User: An exposed tryptophan sits among the strands of my target, a single-stranded DNA-binding protein from Bacteroidales, and a nanobody is modelled against that face.

Target: MENWVNKVELRGNVGFDPKLISLEDGGSFIRFSLATNETFKNRKGELHEETVWHNIIAWNGKNIPDFSQIKKGSYLHVTGRIKSVQYQTKSGTERHTYEIIAVSIKLLDRESLE

Starting nanobody: QVQLQESGGGLVQPGGSLRLSCAASGFTWFADLWRWYRQAPGEEREFVAFILVFGWYENYADSVKGRFTISRDNGKNTLYLQMNSLKPEDTAVYFCVAYNIFGGESWGQGTQVTVSS

A model of the two together, with the target as the first chain:
């Protein structure tokens, strides 16, 4: 048992068409965005909806479906871990973002959620 | 748009070393993948090495494995290629390539490496 936990669990829909990247040693990974929608009440009691976009990276592997099955609009259950990424904008401003490195991905049918 | 500029090429004797740099500018997003390619006169472009931005993962063409090391410095938006134990067959123009899912592939203009006695 490690002294740390880095675990993410998400359920949502793929946004833009995923990108498959092939490597010269025969490996490959897929990158896509996943939208999660959340409803909440603000301080005035009004219902609002917020969409959060997550950047997902997945290697081909045991608990990852064939990449051809992951398309824009696919409904997925994703588990993975957060990785911080640092980069610089063209204006020179340092920025931080994060990516989710998937450990498992399951394609969902909305009927299966009953 | 990403602009890439290689540097560090030159003339070196067999057995020598060079360190190539590739400076990137114009990033609004980080690159997912960096590659080095090379092209000798009259030849097709040849893969040399790649490195994943989000990972501890890199790999090399068999012809350079053990002699070349790819690396990067995220704070400087710079890719490197350390080339040791250079051989005449390493003579080529070396190109860096950055892939970004939003911007596709971007190529540098290349830097000449010549290994000759």
């Amino acid at each position: 048992m490690e002294n740390w936990v880095n675990k993410v669990e998400l359920r949502g829909n793929v946004g833009f068409d995923p990108k498959l990247i092939s490597l010269e040693d025969g490996g490959s990974f897929i990158r896509f965005s996943l939208a999660t929608n959340e409803t909440f009440k603000n301080r005035k009691g009004e219902l609002h909806e917020e969409t959060v976009w997550h950047n997902i990276i997945a290697w081909n592997g045991k608990n990852i479906p064939d990449f051809s099955q992951i398309k824009k609009g696919s409904y997925l259950h994703v588990t993975g871990r957060i990785k911080s990424v640092q980069y610089q904008t063209k204006s020179g401003t340092e920025r931080h973002t994060y990516e989710i490195i998937a450990v498992s991905i399951k394609l969902l049918d909305r009927e299966s959620l009953e | 748009q990403v602009q890439l500029q290689e540097s560090g090429g030159g003339l070196v004797q067999p057995g020598g070393s060079l360190r190539l740099s590739c400076a990137a500018s114009g990033f609004t997003w980080f690159a997912d993948l960096w590659r080095w390619y090379r092209q000798a006169p009259g030849e097709e472009r040849e893969f040399v090495a790649f490195i994943l931005v989000f990972g501890w993962y890199e790999n090399y063409a068999d012809s350079v494995k053990g002699r070349f090391t790819i690396s990067r410095d995220n704070g400087k938006n710079t890719l490197y290629l350390q080339m040791n134990s250079l051989k005449p067959e390493d003579t080529a123009v070396y190109f860096c390539v950055a892939y970004n899912i939003f911007g596709g592939e971007s190529w540098g203009q290349g830097t000449q490496v010549t290994v000759s006695s």

What surrounds the tryptophan?

Model: Numbering each chain sequentially, with no antibody scheme, it is the target's Trp59. It shares a hydrophobic patch with Leu23, Phe29 and Ile57, and the site also includes Arg31 and an acidic loop carrying Glu24 and Asp25. Every structure and effect on binding here comes from prediction, with nothing measured. Each step tests one nanobody substitution against the template, the best design so far.

User: What does L52F do in CDR2?

Model: It underperforms in silico, so the starting design remains the template. Leu52 rests against the target's Leu23, Phe29 and Trp59, whereas the variant has no reliable pose. The ring may be too bulky for that space.

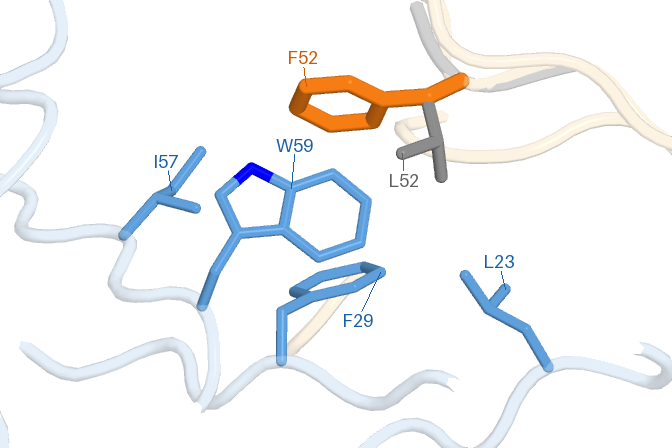
L52F overlaid on the earlier pose near Leu23, Phe29 and Trp59, with the old side chain gray, the new one orange and target residues blue. Each close-up shows one of several predicted models, with close polar atoms joined by dashes; the text follows the consensus of the predictions, so the two can differ.

User: And T28Q, in CDR1?

Model: The predicted effect is negative. Thr28 only grazes the target's Tyr87, and the glutamine variant cannot be placed with confidence. So slight a contact does not explain the loss.

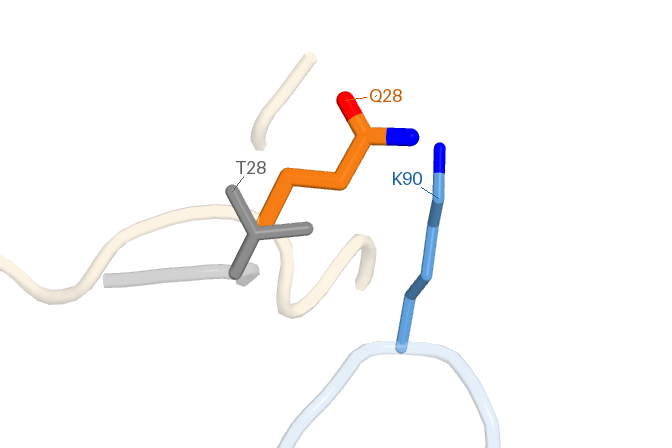
T28Q overlaid on the earlier pose near the target's Lys90.

User: How does I101W fare in CDR3?

Model: It outperforms the template in silico and is carried forward. Ile101 touches the target's Lys19 and Arg31, while tryptophan spreads across Arg31, Phe32, Asn55, Ile57 and Glu99. The broad indole plausibly covers more surface and suits the flat, charged end of an arginine. The backbone of binder Asn100 also gains a hydrogen bond to Arg31, although binder Leu52 slips off the target's Leu23.

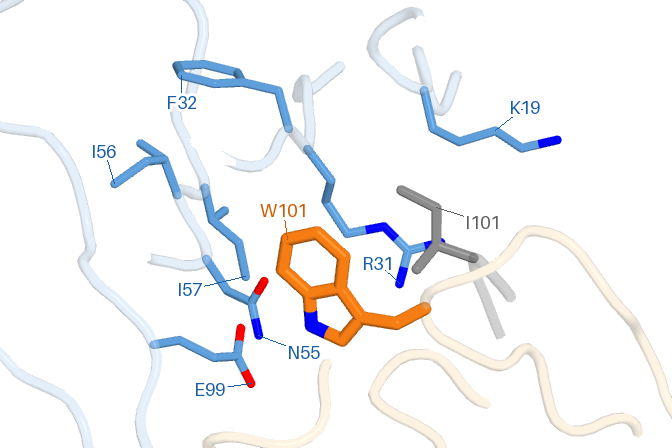
I101W with the target's Lys19, Arg31, Phe32, Asn55, Ile57 and Glu99.

User: What about L52V on that template?

Model: It is predicted to stabilize the complex and joins I101W in the template. Valine keeps leucine's contacts with the target's Phe29 and Trp59 and recovers Leu23. Binder Thr28 also gains hydrogen bonds to the target's Gln88 backbone. Taken with L52F, this suggests that a compact side chain lets the loop settle against the patch.

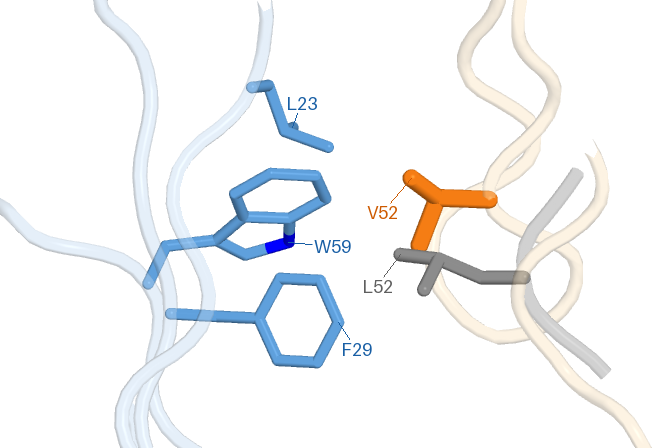
L52V with the target's Leu23, Phe29 and Trp59.

User: What happens with F54L, also in CDR2?

Model: It is computed to be strongly unfavorable. Phe54 lies against the target's Phe29, Ile57, Trp59 and Ile101. Leucine keeps both isoleucines and touches Lys83 but loses the two aromatic partners, so greasiness alone seems insufficient. Binder Phe27 also leaves the target's Thr89 and Lys90.

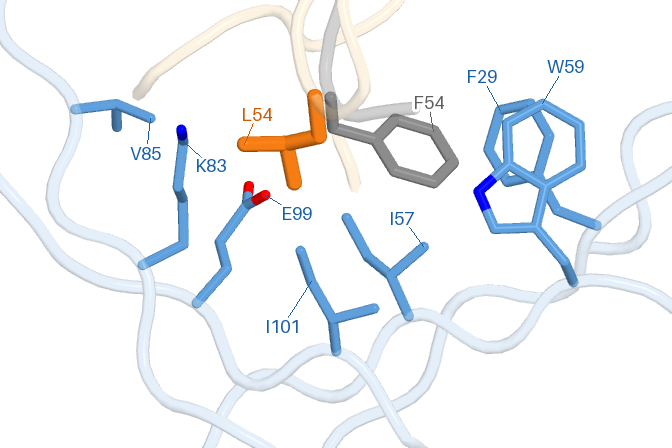
F54L with the target's Phe29, Ile57, Trp59, Lys83 and Ile101.

User: And F30W, in CDR1?

Model: It is about level with the template by the score and is not adopted. Phe30 contacts the target's Val85 and Glu99. Tryptophan adds Asn55, Tyr87, Thr97 and a hydrogen bond to Glu99, while binder Trp29 loses Tyr87. More contacts need not mean stronger predicted binding.

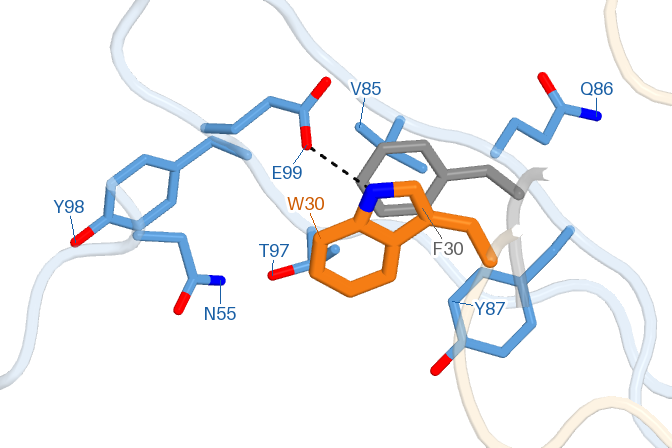
F30W with the target's Asn55, Val85, Tyr87, Thr97 and Glu99.

User: What does F54N do?

Model: The predicted effect is strongly negative. Asparagine hydrogen-bonds to the target's Glu99 but gives up phenylalanine's packing with Phe29, Ile57, Trp59 and Ile101. A polar link apparently cannot replace a ring on this hydrophobic surface.

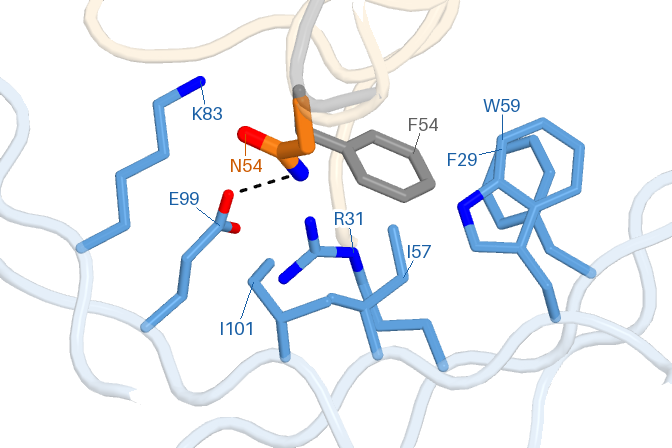
F54N with the target's Phe29, Ile57, Trp59, Glu99 and Ile101.

User: How about D32Y, in CDR1?

Model: It is computed to be roughly neutral, so Asp32 stays. Aspartate forms a salt bridge with the target's Arg31 but sits near the like-charged Glu99. Tyrosine removes both interactions and leans on Ile21, Phe29 and Arg31. These gains and losses may cancel.

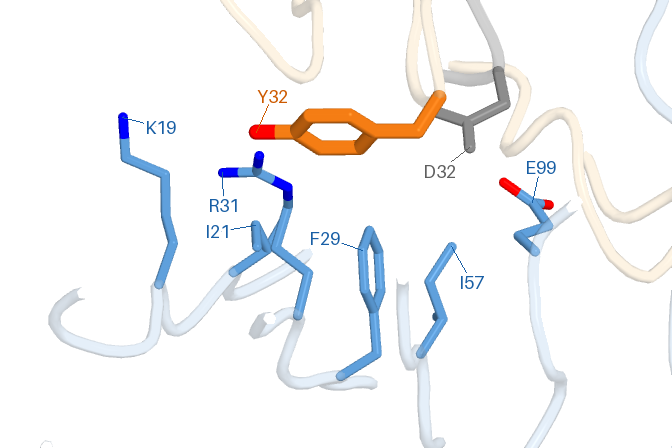
D32Y with the target's Ile21, Phe29, Arg31 and Glu99.

User: And W101F, in CDR3?

Model: That variant is inferior by the score. In this template Trp101 touches the target's Arg31 and Asn55, while phenylalanine reaches only Arg31. CDR1 also loses contacts with the target's Gln88, Thr89 and Lys90. Since isoleucine also trails tryptophan, the indole's breadth probably matters.

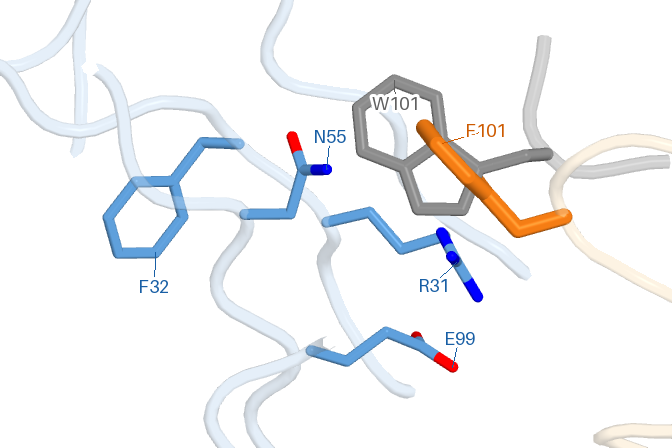
W101F with the target's Arg31, Phe32, Asn55 and Glu99.

User: What does G55D do in CDR2?

Model: It outperforms the template in silico by a wide margin and is kept alongside I101W and L52V. Glycine hardly meets the target's Trp59, whereas aspartate packs against it and forms a hydrogen bond, presumably accepting from the indole NH. The backbone of binder Phe54 also gains a hydrogen bond to the target's Lys83. Other contacts rearrange, including the loss of binder Thr28's backbone bond to the target's Gln88, so the benefit may not be purely local.

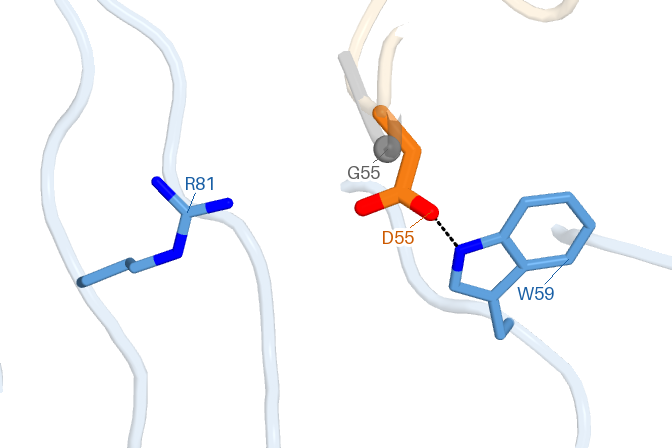
G55D with the target's Trp59 and Arg81.

User: What about G103S, in CDR3?

Model: The predicted effect is negligible, and the template is unchanged. Gly103 just brushes the target's Lys19, and serine finds no consistent partner. Nearby contacts shift, but this position seems peripheral.

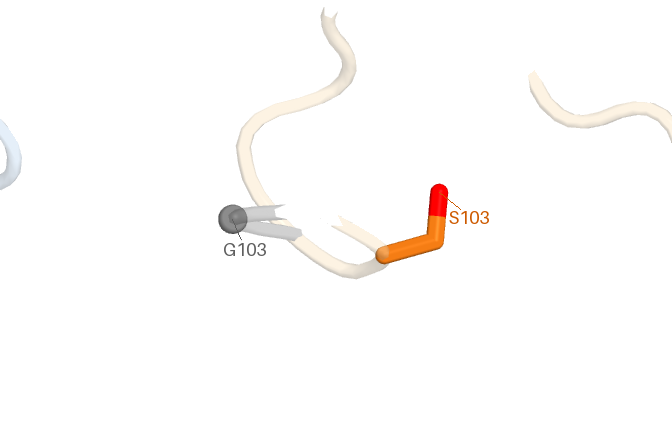
G103S with the old binder overlaid on the new pose and no target residue near enough to draw.

User: How does F50D fare in CDR2?

Model: It is predicted to destabilize the complex greatly. Phe50 lies against the target's Leu23 and Asp25, while aspartate scarcely reaches Leu23 and probably repels the acidic loop. Binder Arg35 loses its salt bridge to the target's Glu24, and binder Asn59 loses its hydrogen bond to Asp25.

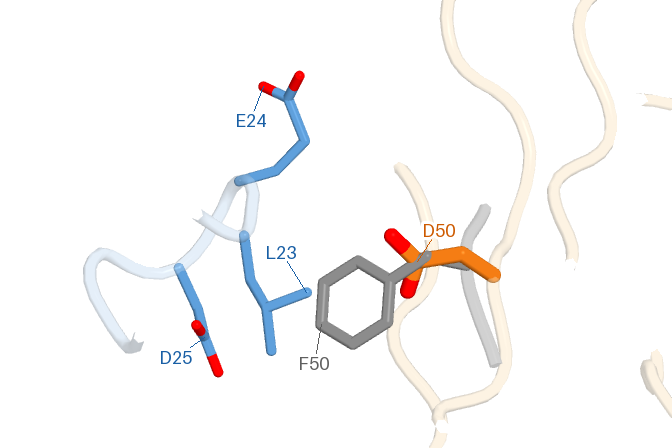
F50D with the target's Leu23, Glu24 and Asp25.

User: And the opposite charge, F50R?

Model: It is far inferior by the score. Arginine keeps the target's Leu23 and forms a salt bridge with Asp25, but the pose shifts, and binder Val52 comes away from the target's Leu23 and Phe29. The charge pair seems to cost the fit on the hydrophobic patch.

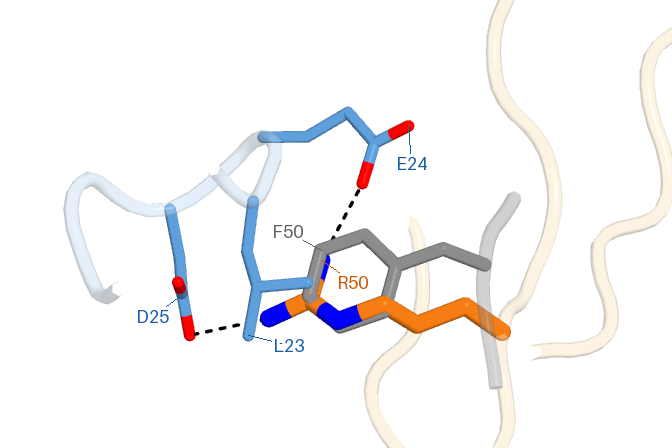
F50R with the target's Leu23, Glu24 and Asp25.

User: What about F50Y?

Model: It underperforms heavily in silico. Tyrosine retains phenylalanine's contacts with the target's Leu23 and Asp25 and adds a hydrogen bond to Asp25, so local contacts do not explain the drop. Farther off, the backbones of binder Phe54 and Asn100 lose their bonds to the target's Lys83 and Lys19. Accommodating the hydroxyl may strain the wider interface.

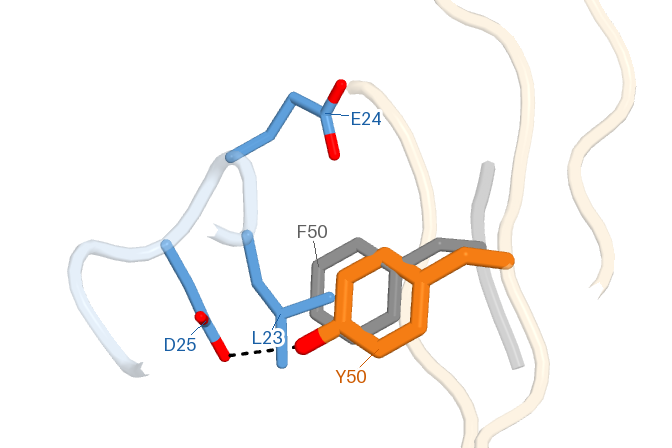
F50Y with the target's Leu23, Glu24 and Asp25.

User: What does T28Y do in CDR1?

Model: It is computed to be unfavorable. Thr28 now rests on the target's Tyr87, whereas tyrosine contacts Thr89 instead, and the backbone bonds to the target's Lys83 and Lys19 are again lost. Together with T28Q, this hints that larger side chains fit poorly here.

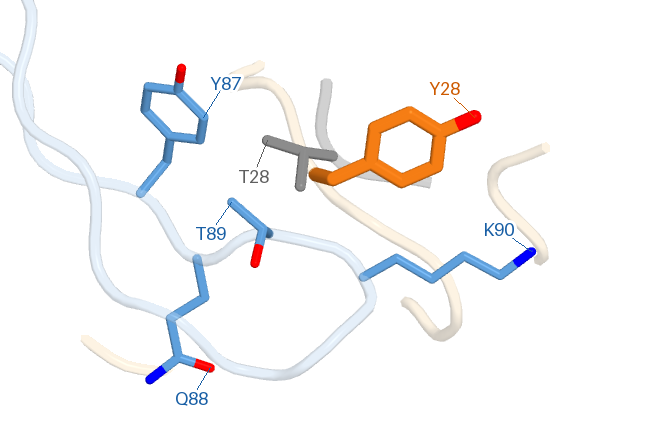
T28Y with the target's Tyr87, Gln88, Thr89 and Lys90.

User: And R35G, at the end of CDR1?

Model: The predicted effect is sharply negative. Arg35 lies along the target's Glu24, forms a salt bridge with it and hydrogen-bonds to the Ser22 backbone. Glycine has no side chain to do this, and no dependable pose emerges. The arginine probably anchors the acidic loop, though glycine could also loosen the nanobody itself.

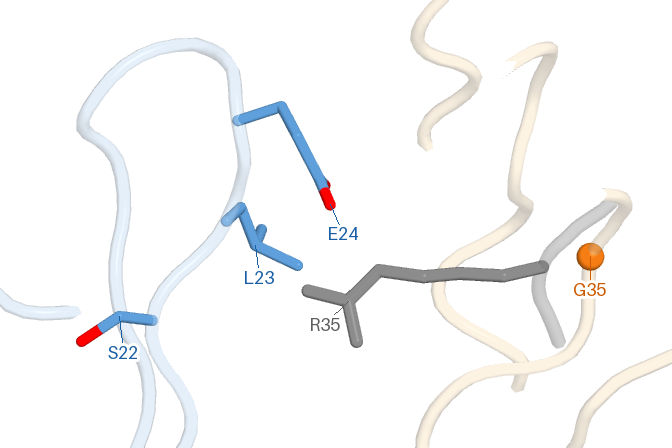
R35G overlaid on the earlier pose near the target's Ser22, Leu23 and Glu24.

User: How about Y57W, in CDR2?

Model: It is predicted to destabilize the complex substantially. Both rings hydrogen-bond to the target's Asp25 and pack against Trp59, so their own contacts offer no explanation. The backbone bonds to the target's Lys83 and Lys19 disappear, as does binder Trp101's contact with the target's Val85. The larger ring may nudge the other loops out of place.

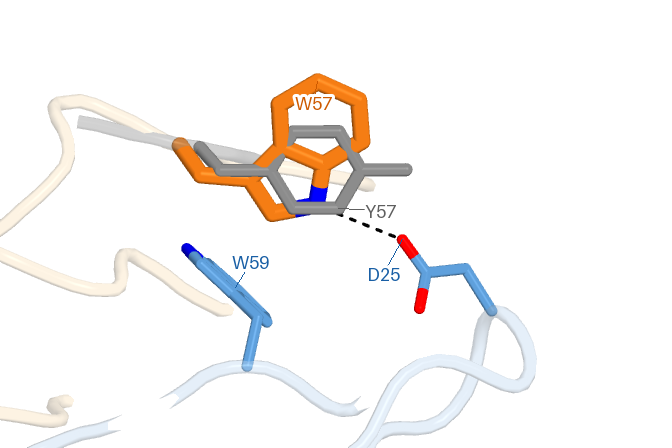
Y57W with the target's Asp25 and Trp59.

User: What does F50V do?

Model: It underperforms in silico, and Phe50 stays. Where phenylalanine packs against the target's Leu23 and Asp25, valine only skims Leu23 and Glu24, and binder Asn59 loses its bond to Asp25. The loss is milder than with aspartate, arginine or tyrosine, suggesting that this position wants a fully nonpolar side chain with a ring's reach.

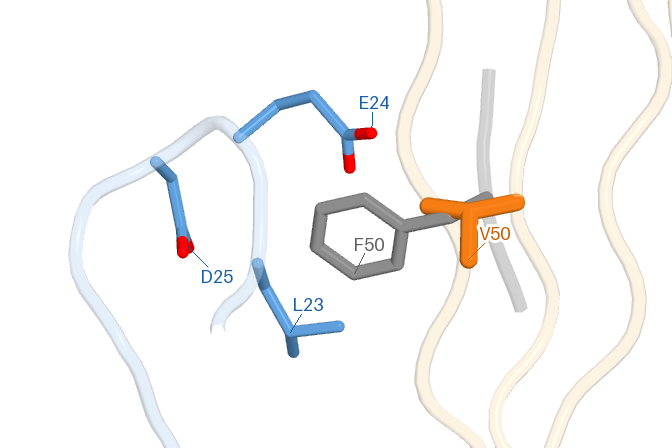
F50V with the target's Leu23, Glu24 and Asp25.

User: Which design is best overall?

Model: The one combining L52V, G55D and I101W. It is far superior to the start by the score, and its interface is confidently predicted, though real binding is unknown.

Final nanobody: QVQLQESGGGLVQPGGSLRLSCAASGFTWFADLWRWYRQAPGEEREFVAFIVVFDWYENYADSVKGRFTISRDNGKNTLYLQMNSLKPEDTAVYFCVAYNWFGGESWGQGTQVTVSS

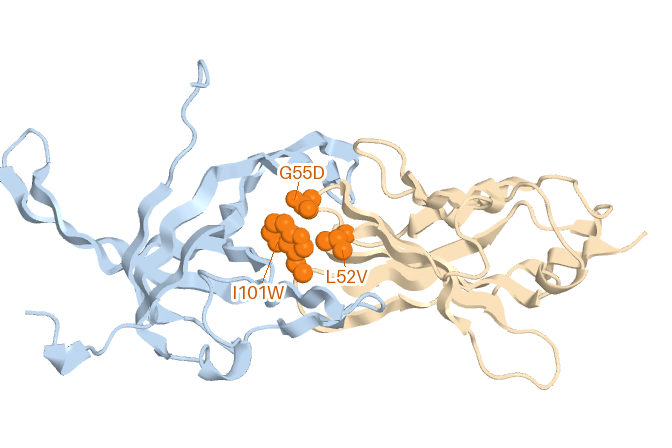
The whole final complex, with the target pale blue, the binder pale orange and side chains that differ from the start as orange spheres.

User: What does this target want from a binder?

Model: The predictions favor close coverage of the target's Trp59 patch by CDR2: phenylalanine at binder position 54, compact valine at 52, aspartate at 55 to hydrogen-bond to the tryptophan, and tyrosine at 57 to link it with Asp25. At the target's Leu23 and acidic loop, they favor phenylalanine at binder position 50 and arginine at 35, paired with Glu24. Over the target's Arg31, they favor tryptophan at binder position 101. Binder positions 30, 32 and 103 tolerate the substitutions tried.

They disfavor extra bulk at binder positions 28, 52 and 57, smaller side chains at 35, 54 and 101, and charge, a hydroxyl or a shorter side chain at 50. A new hydrogen bond or salt bridge tends not to pay when packing or backbone contacts are lost with it.